The target is a winged helix-turn-helix domain-containing protein from Spirosoma.

Target sequence: MNASLKQITPSIVCLAATTLILAEGATSSLIVKQYLRNRGYLAYQSEISKWLLTVALQQGWAINDNGMFKVYYFPTLQTLPQ

Starting antibody Fv, numbered sequentially along each chain: VH: EVKLEESGGGLVQAGGSMKLSCVASGFTFRNYFMNWVRQSPEKGLEWVAEILSASDGYATHYAESVKGRFSISRDDSRSTVYLQMNNLRAEDTGIYYCTRVSGNGGYRFDYWGQGTSVTVSS VL: DIVLTQSPASLAVSPGQRATISCRPSESVDDDGLYFMNWFQQKPGQPPKLLIYAASKLHSGVPARFTGSGSGTDFSLNIHPMEEDDIAMYFCQQNFSLSYTFGGGTKLEIK

Folding the sequences together gives this model.
Amino acid sequence: MNASLKQITPSIVCLAATTLILAEGATSSLIVKQYLRNRGYLAYQSEISKWLLTVALQQGWAINDNGMFKVYYFPTLQTLPQ
Amino acid sequence: EVKLEESGGGLVQAGGSMKLSCVASGFTFRNYFMNWVRQSPEKGLEWVAEILSASDGYATHYAESVKGRFSISRDDSRSTVYLQMNNLRAEDTGIYYCTRVSGNGGYRFDYWGQGTSVTVSS
Amino acid sequence: DIVLTQSPASLAVSPGQRATISCRPSESVDDDGLYFMNWFQQKPGQPPKLLIYAASKLHSGVPARFTGSGSGTDFSLNIHPMEEDDIAMYFCQQNFSLSYTFGGGTKLEIK
Repeated sequence: MNASLKQITPSIVCLAATTLILAEGATSSLIVKQYLRNRGYLAYQSEISKWLLTVALQQGWAINDNGMFKVYYFPTLQTLPQ
Repeated sequence: EVKLEESGGGLVQAGGSMKLSCVASGFTFRNYFMNWVRQSPEKGLEWVAEILSASDGYATHYAESVKGRFSISRDDSRSTVYLQMNNLRAEDTGIYYCTRVSGNGGYRFDYWGQGTSVTVSS
Repeated sequence: DIVLTQSPASLAVSPGQRATISCRPSESVDDDGLYFMNWFQQKPGQPPKLLIYAASKLHSGVPARFTGSGSGTDFSLNIHPMEEDDIAMYFCQQNFSLSYTFGGGTKLEIK
């Protein structure tokens, strides 16, 4: 029996990404999407990518984009939340 | 300097087709989401379509009012985003802006082109 | 779609005084301290320009006399002190949903 999938929210994406950065040093939209899908969320690439970009701005994260991946991480000299 | 320049607008008869282009410079185009937003006196500003970056799989979204009729695409080698508009209606009349989503730290329309005018005659 | 209701439609303010523009979404556009409301300025013959993002954060190069505030379904843009250069249309915009929407606009004039 398929369980009803939960809808993602920006705060769920923020928590997932934060968890993955703390555990692995960095994350990506694909990793965040897989993490959330494995936990019963209905996660689409477009929503994850949009909200992760917004979350990174609001949390002060850094982004490295080599044209194949966006890699999200905490900056070397962390600043207080703004 | 970031620059976005739309072209391809003009007069078209209802039911017709038109393809808009937006040429970008001053940033690493393949890393940015690109959008079309239109403006008319009757409806104001309306988001039309979005295409994500290469690193996000070039996924696309459309406003419900244009879904099935419009197609957004991009050519990263030419730093150009396109809007193919089919089965045009009078309500599609307006100024069409191409706009960039911020490339550092967030989703926001931080740069806009000057717009290209589309008039759909009935 | 999330409908954004701006008020007033038109506002005239004397120089040096305060202008306040309201934007009310039909449903909440924030989530646990994350805000998805932006403000744009548009002068005649120009495209919109970003002023405020994330409800209250000032975009680069925007004067500090612009302030954004609010949460949930009640947001405002405040301009103090009002200057002649601030004559424009102002639009709110939400990026909470994938169907991004704009407010109807507020025309700001010098009294």

All structures and binding effects described here are predicted by computation rather than measured in a laboratory.

## Step 1: Heavy-chain 56 and 106

What happens with serine in place of heavy-chain Asp56 and alanine in place of heavy-chain Gly106? The variant is a far poorer predicted binder, so the starting design remains the current lead. Asp56 in CDR-H2 forms a salt bridge with the target's Lys70 and hydrogen-bonds to its Ser29 and Ser49, while Gly106 in CDR-H3 bonds backbone to backbone with target Leu53. The variant has no reliable pose, but lost charge or a crowded backbone could be responsible.

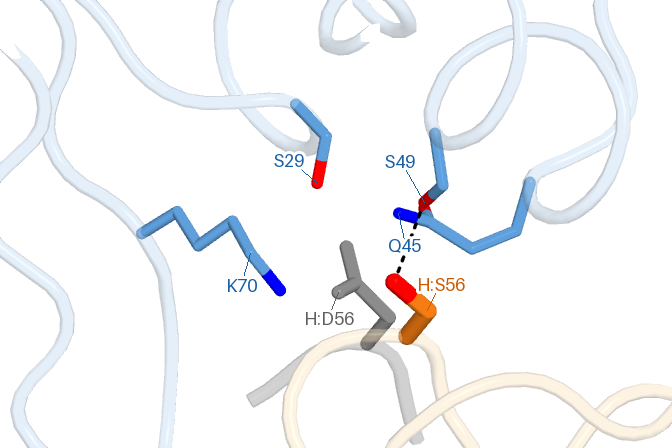
Serine in place of heavy-chain Asp56 near target Ser29, Ser49 and Lys70, with the old side chain gray, the new one orange and target residues blue. Here and below, any dashes link polar atoms that lie close in one sampled model; the text follows the consensus of the predictions, so the two can differ.

## Step 2: Heavy-chain 55, light-chain 96

How does tryptophan in place of heavy-chain Ser55 fare alongside glutamate in place of light-chain Phe96? The pair ranks far lower and is dropped. Ser55 hydrogen-bonds to the target's Asp65 and Lys70, and Phe96 in CDR-L3 rests on target Pro10. No dependable pose emerges; tryptophan may be too bulky, and glutamate is a poor partner for a nonpolar ring.

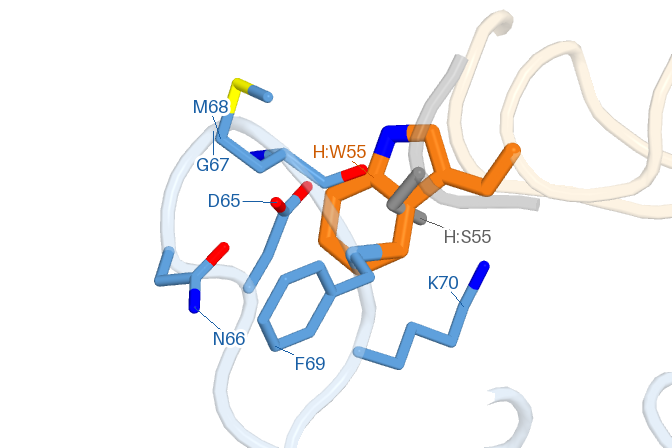
Tryptophan in place of heavy-chain Ser55, with target Asp65 through Lys70.

## Step 3: Heavy-chain 54, light-chain 34

What about phenylalanine in place of heavy-chain Ala54 and valine in place of light-chain Leu34? This comes out far behind in the prediction and is discarded. Ala54 only grazes the target's Gly67, while Leu34 in CDR-L1 lies against its Pro10 and Gln58. The new pose is uncertain, but phenylalanine may lack room, or valine may lack reach.

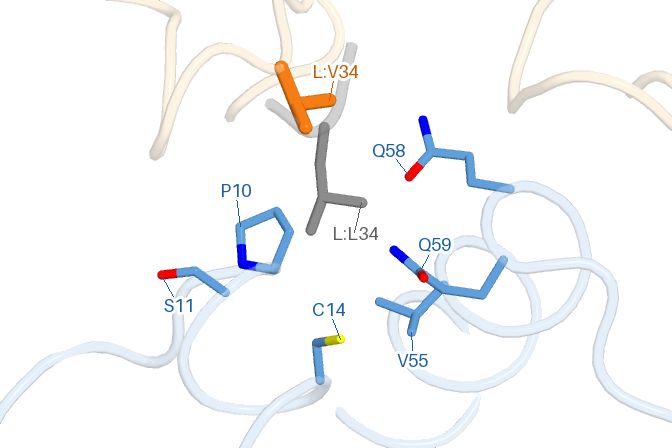
Valine in place of light-chain Leu34, near target Pro10, Val55 and Gln58.

## Step 4: Heavy-chain 53, light-chain 35 and 36

What follows from threonine in place of heavy-chain Ser53, glutamate in place of light-chain Tyr35 and leucine in place of light-chain Phe36? The set is predicted to be severely damaging and is not kept. Ser53 hydrogen-bonds to the target's Lys70, Tyr35 uses its backbone to bond to target Gln58, and Phe36 covers target Pro10, Trp51 and Thr54. Leucine may fill that largely nonpolar patch less well, though without a credible pose no edit can be singled out.

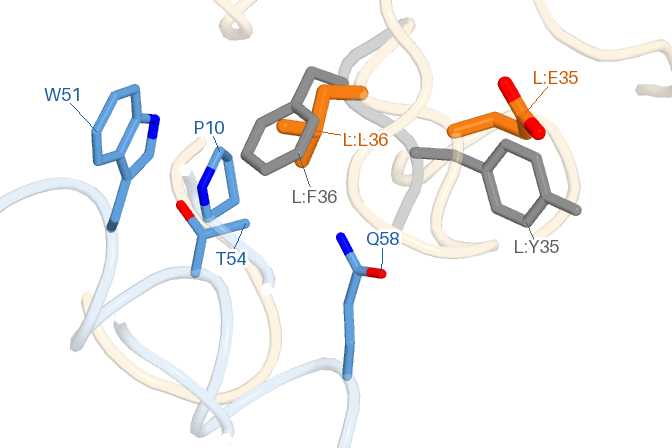
Glutamate and leucine in place of light-chain Tyr35 and Phe36, laid onto the earlier pose beside target Pro10, Trp51, Thr54 and Gln58.

## Step 5: Heavy-chain 105, light-chain 36

What is the effect of asparagine in place of heavy-chain Gly105 and tryptophan in place of light-chain Phe36? Predicted binding weakens greatly, leaving the current lead unchanged. Gly105 shares a backbone hydrogen bond with the target's Leu57, and Phe36 sits against its Trp51. Both replacements add bulk at close quarters, which may be why no convincing pose is found.

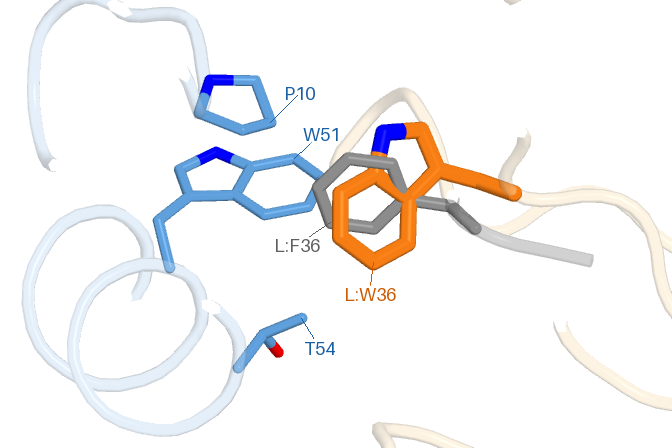
Tryptophan in place of light-chain Phe36, beside target Pro10, Trp51 and Thr54.

## Step 6: Heavy-chain 55, light-chain 35 and 36

How do glycine in place of heavy-chain Ser55, phenylalanine in place of light-chain Tyr35 and glutamate in place of light-chain Phe36 perform? They rank far lower and are set aside. Glycine removes a hydroxyl beside the target's Asp65 and Lys70, and glutamate brings charge to the patch around target Trp51. Tyr35's backbone bond needs no hydroxyl, making that edit a weaker suspect, but the pose is unresolved.

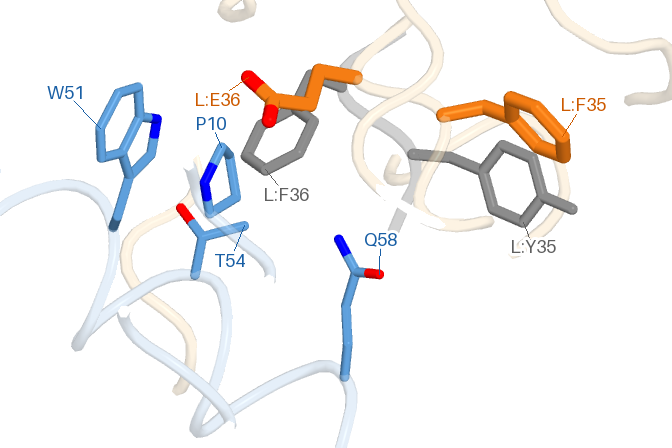
Phenylalanine and glutamate in place of light-chain Tyr35 and Phe36, overlaid on the earlier pose with target Pro10, Trp51, Thr54 and Gln58.

## Step 7: Heavy-chain 102, light-chain 98

What comes of leucine in place of heavy-chain Ser102 and valine in place of light-chain Leu98? The result is a poorer predicted binder and is not retained. Ser102 brushes the target's Leu53, while Leu98 leans on its Glu47 and Lys50. Valine may reach those helical side chains less well, although there is no trustworthy pose to confirm it.

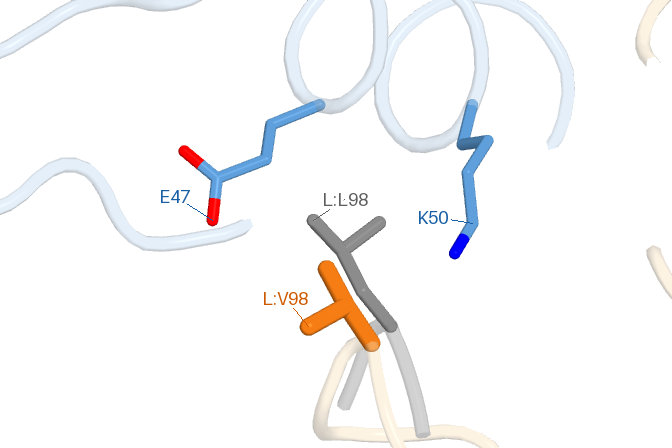
Valine in place of light-chain Leu98, near target Glu47 and Lys50.

## Step 8: Heavy-chain 53, light-chain 95

How does the design respond to tyrosine in place of heavy-chain Ser53 and aspartate in place of light-chain Asn95? It falls far behind in the prediction, and the current lead stands. Ser53 bonds to the target's Lys70, and Asn95 in CDR-L3 bonds through its backbone to target Lys50. The pose is unreliable; tyrosine may not fit where serine does, while aspartate changes charge with little change in shape.

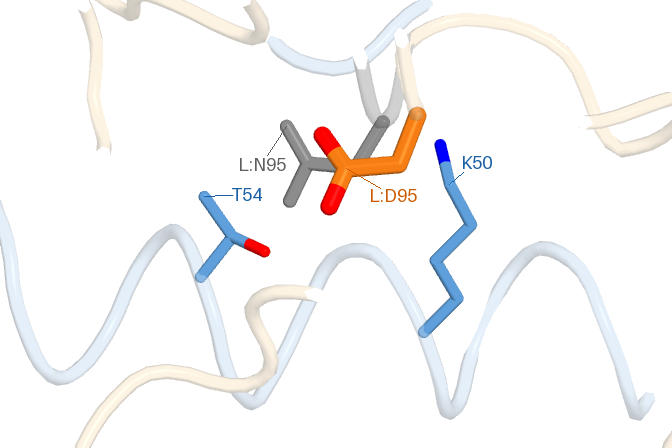
Aspartate in place of light-chain Asn95, with target Lys50 and Thr54.

## Step 9: Heavy-chain 105, light-chain 95

And if aspartate in place of light-chain Asn95 comes with serine in place of heavy-chain Gly105? This pair is predicted to strengthen binding greatly and becomes the current lead. Asp95 keeps the backbone bond to the target's Lys50, and its charge may complement that lysine. Ser105 gives up the backbone bond to target Leu57. Heavy-chain Arg30 gains contact with target Gly67, but three other hydrogen bonds disappear, so the contacts do not explain the gain. Asp95's presence here suggests that tyrosine was the trouble in step 8.

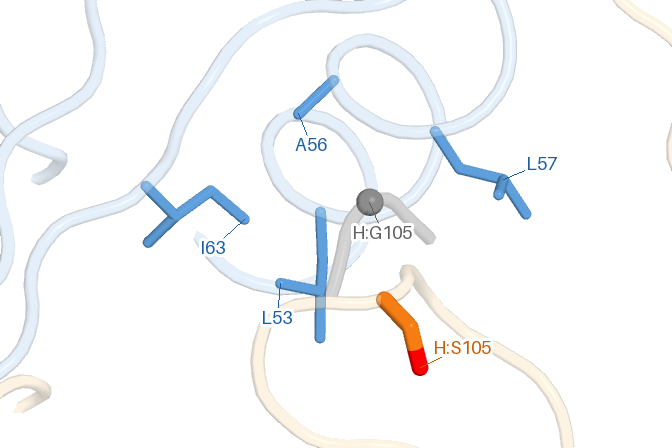
Serine in place of heavy-chain Gly105, near target Leu53, Leu57 and Ile63.

## Step 10: Heavy-chain 32 and 104, light-chain 96

What happens with serine in place of heavy-chain Tyr32, threonine in place of heavy-chain Asn104 and tyrosine in place of light-chain Phe96? The trio ranks higher and is carried forward. Position 32 has no consistent target contact either way, and Thr104 touches the target's Ile63 less than asparagine does. Tyr96 preserves the ring against target Pro10 and the backbone bonds to target Lys50 and Trp51. These contacts offer no clear reason for the improvement.

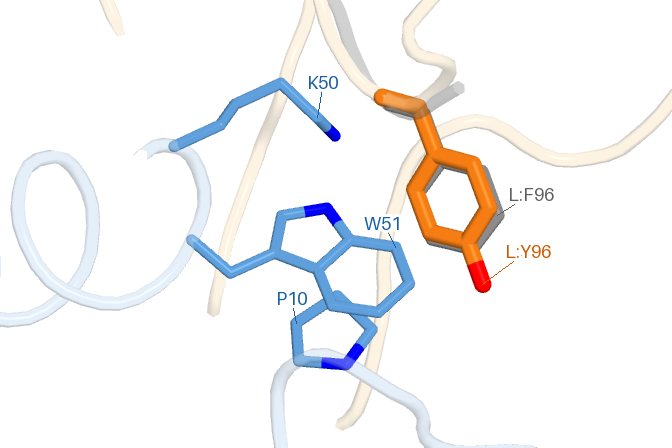
Tyrosine in place of light-chain Phe96, beside target Pro10, Lys50 and Trp51.

## Step 11: Heavy-chain 55 and 108

What do aspartate in place of heavy-chain Ser55 and proline in place of heavy-chain Arg108 do? Together they are predicted to be advantageous, giving a new current lead. Position 55 trades its hydrogen bond to the target's Asp65 for a salt bridge with target Lys70 and a bond to that lysine's backbone. Heavy-chain Arg30 now pairs with target Asp65, though light-chain Asp95 and Tyr96 lose their backbone bonds to target Lys50. Better charge matching is a plausible cause, but proline, itself scarcely in contact, may also help by removing a positive charge near target Lys50.

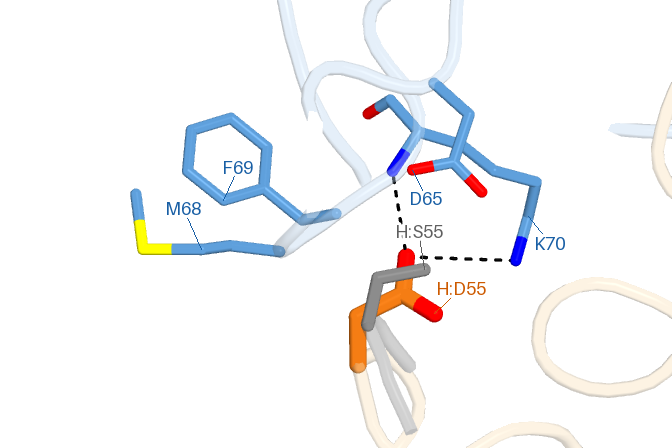
Aspartate in place of heavy-chain Ser55, with target Asp65, Phe69 and Lys70.

## Step 12: Heavy-chain 55, light-chain 34

How do asparagine in place of heavy-chain Asp55 and arginine in place of light-chain Leu34 compare? They make a much poorer predicted binder and are rejected. Neutral Asn55 still touches the target's Phe69 but loses both bonds to its Lys70. Arg34 leaves target Pro10 and Val55 for Cys14, and light-chain Phe36 and Tyr96 lose their packing against target Trp51. Either the missing salt bridge or the disturbed nonpolar patch could account for the drop.

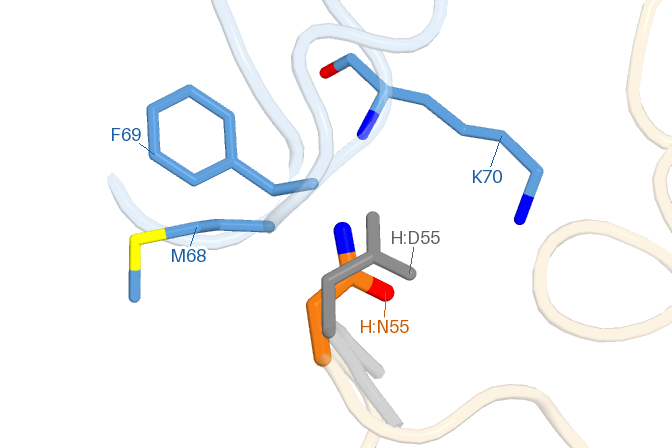
Asparagine in place of heavy-chain Asp55, near target Met68, Phe69 and Lys70.

## Step 13: Heavy-chain 33 and 108, light-chain 96

What results from tryptophan in place of heavy-chain Phe33, leucine in place of heavy-chain Pro108 and phenylalanine in place of light-chain Tyr96? The edits are predicted to be tolerated, with about the same rank, so the current lead stays. Trp33 in CDR-H1 covers the same target residues, Ser49, Lys50 and Leu53, and Phe96 retains target Pro10 and Trp51. Leu108 makes no lasting contact. Exchanging one aromatic ring for another apparently preserves the fit.

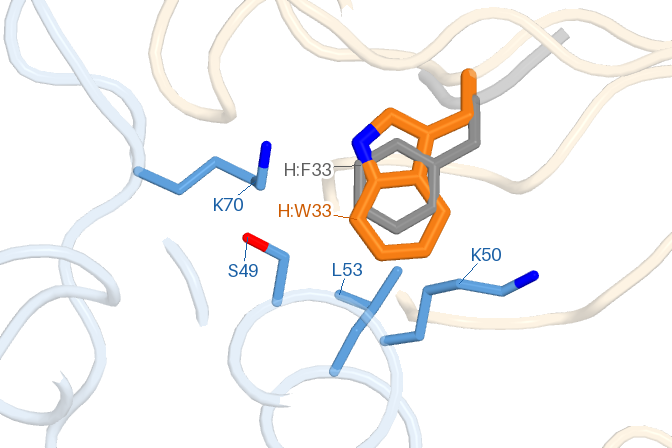
Tryptophan in place of heavy-chain Phe33, beside target Ser49, Lys50 and Leu53.

## Step 14: Heavy-chain 56, light-chain 31 and 54

What about glutamate in place of heavy-chain Asp56, histidine in place of light-chain Asp31 and leucine in place of light-chain Ala54? Predicted binding is much weaker, and none is kept. Asp56 ties together the target's Ser29, Ser49 and Lys70; Asp31 hydrogen-bonds to target Thr9 and Ser11; Ala54 in CDR-L2 abuts target Gln58. No firm pose results. Each replacement is larger and might spoil a close fit, even where charge is conserved.

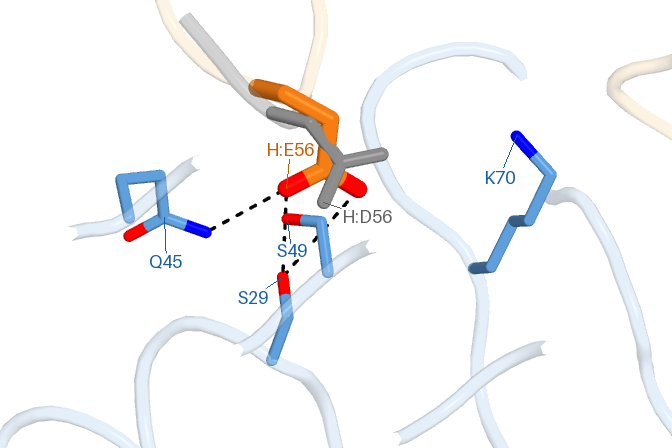
Glutamate in place of heavy-chain Asp56, near target Ser29, Ser49 and Lys70.

## Step 15: Light-chain 53 and 100

How does the design fare with leucine in place of light-chain Tyr53 and glycine in place of light-chain Tyr100? It comes out about level in the prediction and does not replace the current lead. At framework position 53, leucine maintains the nonpolar contact with the target's Leu57. Gly100 loses tyrosine's packing and hydrogen bond with target Lys50, suggesting these are dispensable, perhaps because several other residues surround that lysine.

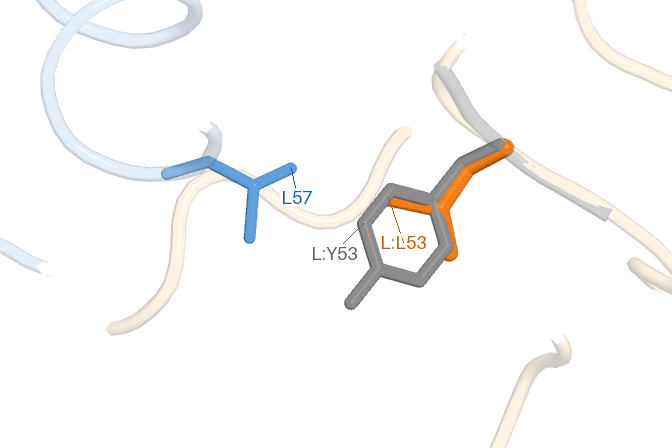
Leucine in place of light-chain Tyr53, beside target Leu57.

## Step 16: Heavy-chain 103, light-chain 98

What follows from tryptophan in place of heavy-chain Gly103 and lysine in place of light-chain Leu98? The variant ranks far lower and is dropped. Trp103 gains contact with the target's Ile63, Asn64, Asp65 and Lys70, but heavy-chain Asn31 loses its packing there, as though displaced. Lys98 gives up leucine's close fit against target Ser46, Glu47 and Lys50, and may be repelled by the last of these.

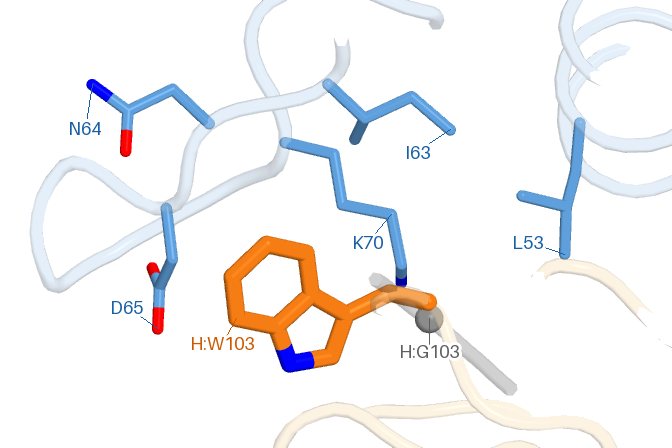
Tryptophan in place of heavy-chain Gly103, with target Ile63, Asn64, Asp65 and Lys70.

## Step 17: Heavy-chain 53, 106 and 107

What is the effect of glycine in place of Ser53, methionine in place of Gly106 and aspartate in place of Tyr107, all heavy-chain edits? The combination is predicted to be highly damaging, and the current lead holds. Gly53 cannot make the hydrogen bond to the target's Lys70, which serine has regained since step 9. Met106 settles against target Leu57, but charged Asp107 largely withdraws from it. Heavy-chain Arg30 also swaps its salt bridge with target Asp65 for bonds to the target's backbone. The losses seem to outweigh the new contacts.

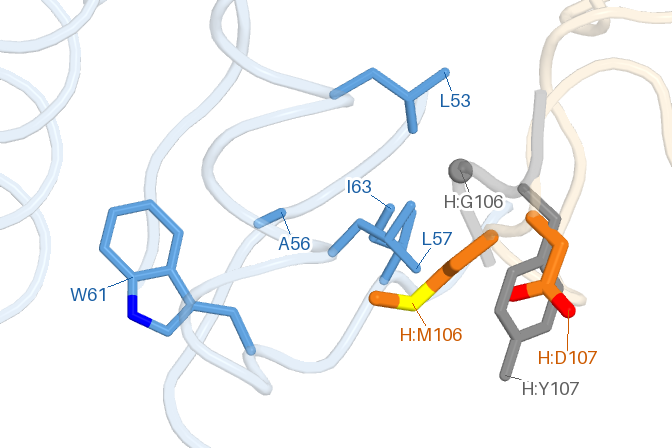
Methionine and aspartate in place of heavy-chain Gly106 and Tyr107, near target Leu53, Leu57 and Trp61.

## Step 18: Heavy-chain 50, light-chain 96 and 98

What happens with arginine in place of heavy-chain Glu50, phenylalanine in place of light-chain Tyr96 and phenylalanine in place of light-chain Leu98? They finish far behind in the prediction and are discarded. In the current lead, Glu50 in CDR-H2 forms a salt bridge with the target's Lys50; arginine reverses the charge and loses contact. Phe96 loses target Trp51, and Phe98 loses target Ser46. Since Phe96 is tolerated in step 13, the charge reversal is a likelier cause, though Phe98 may contribute.

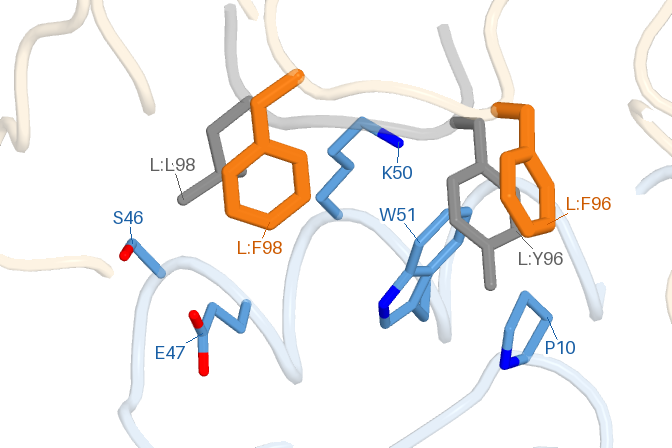
Phenylalanine in place of light-chain Tyr96 and Leu98, with target Pro10, Glu47, Lys50 and Trp51.

## What the predictions favor

The best design is the one from step 11, a far better predicted binder than the start. It carries heavy-chain Ser32, Asp55, Thr104, Ser105 and Pro108, and light-chain Asp95 and Tyr96.

Final sequence: VH: EVKLEESGGGLVQAGGSMKLSCVASGFTFRNSFMNWVRQSPEKGLEWVAEILSADDGYATHYAESVKGRFSISRDDSRSTVYLQMNNLRAEDTGIYYCTRVSGTSGYPFDYWGQGTSVTVSS VL: DIVLTQSPASLAVSPGQRATISCRPSESVDDDGLYFMNWFQQKPGQPPKLLIYAASKLHSGVPARFTGSGSGTDFSLNIHPMEEDDIAMYFCQQDYSLSYTFGGGTKLEIK

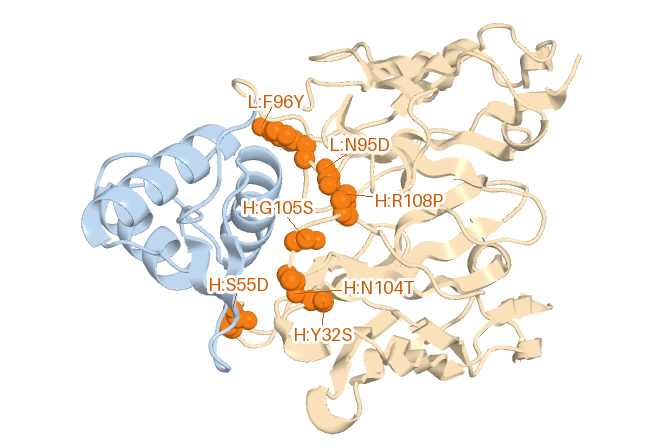
The final complex, with the target pale blue, the binder pale orange and side chains that differ from the start as orange spheres.

Because every step combines edits, preferences at single positions are inferences. The predictions favor acidic partners for two target lysines: heavy-chain Asp55 and Asp56, supported by the small hydroxyl-bearing Ser53, at Lys70, and heavy-chain Glu50 at Lys50. Heavy-chain Arg30 and Asn31 complement the target's Asp65, while light-chain Asp31 hydrogen-bonds to its Thr9 and Ser11.

On the target's helices, the predictions favor nonpolar cover. Light-chain Leu34, Phe36 and an aromatic residue at 96 share the patch around target Pro10 and Trp51. Heavy-chain 33 suits phenylalanine or tryptophan beside target Leu53, and light-chain Leu98 lies along target Glu47 and Lys50. Target Leu57 is met by heavy-chain Tyr107 and by tyrosine or leucine at light-chain 53.

The predictions argue against removing or reversing the acidic charges, putting charge on the nonpolar contacts, and placing bulky side chains at heavy-chain 53 to 55, 103 or 106.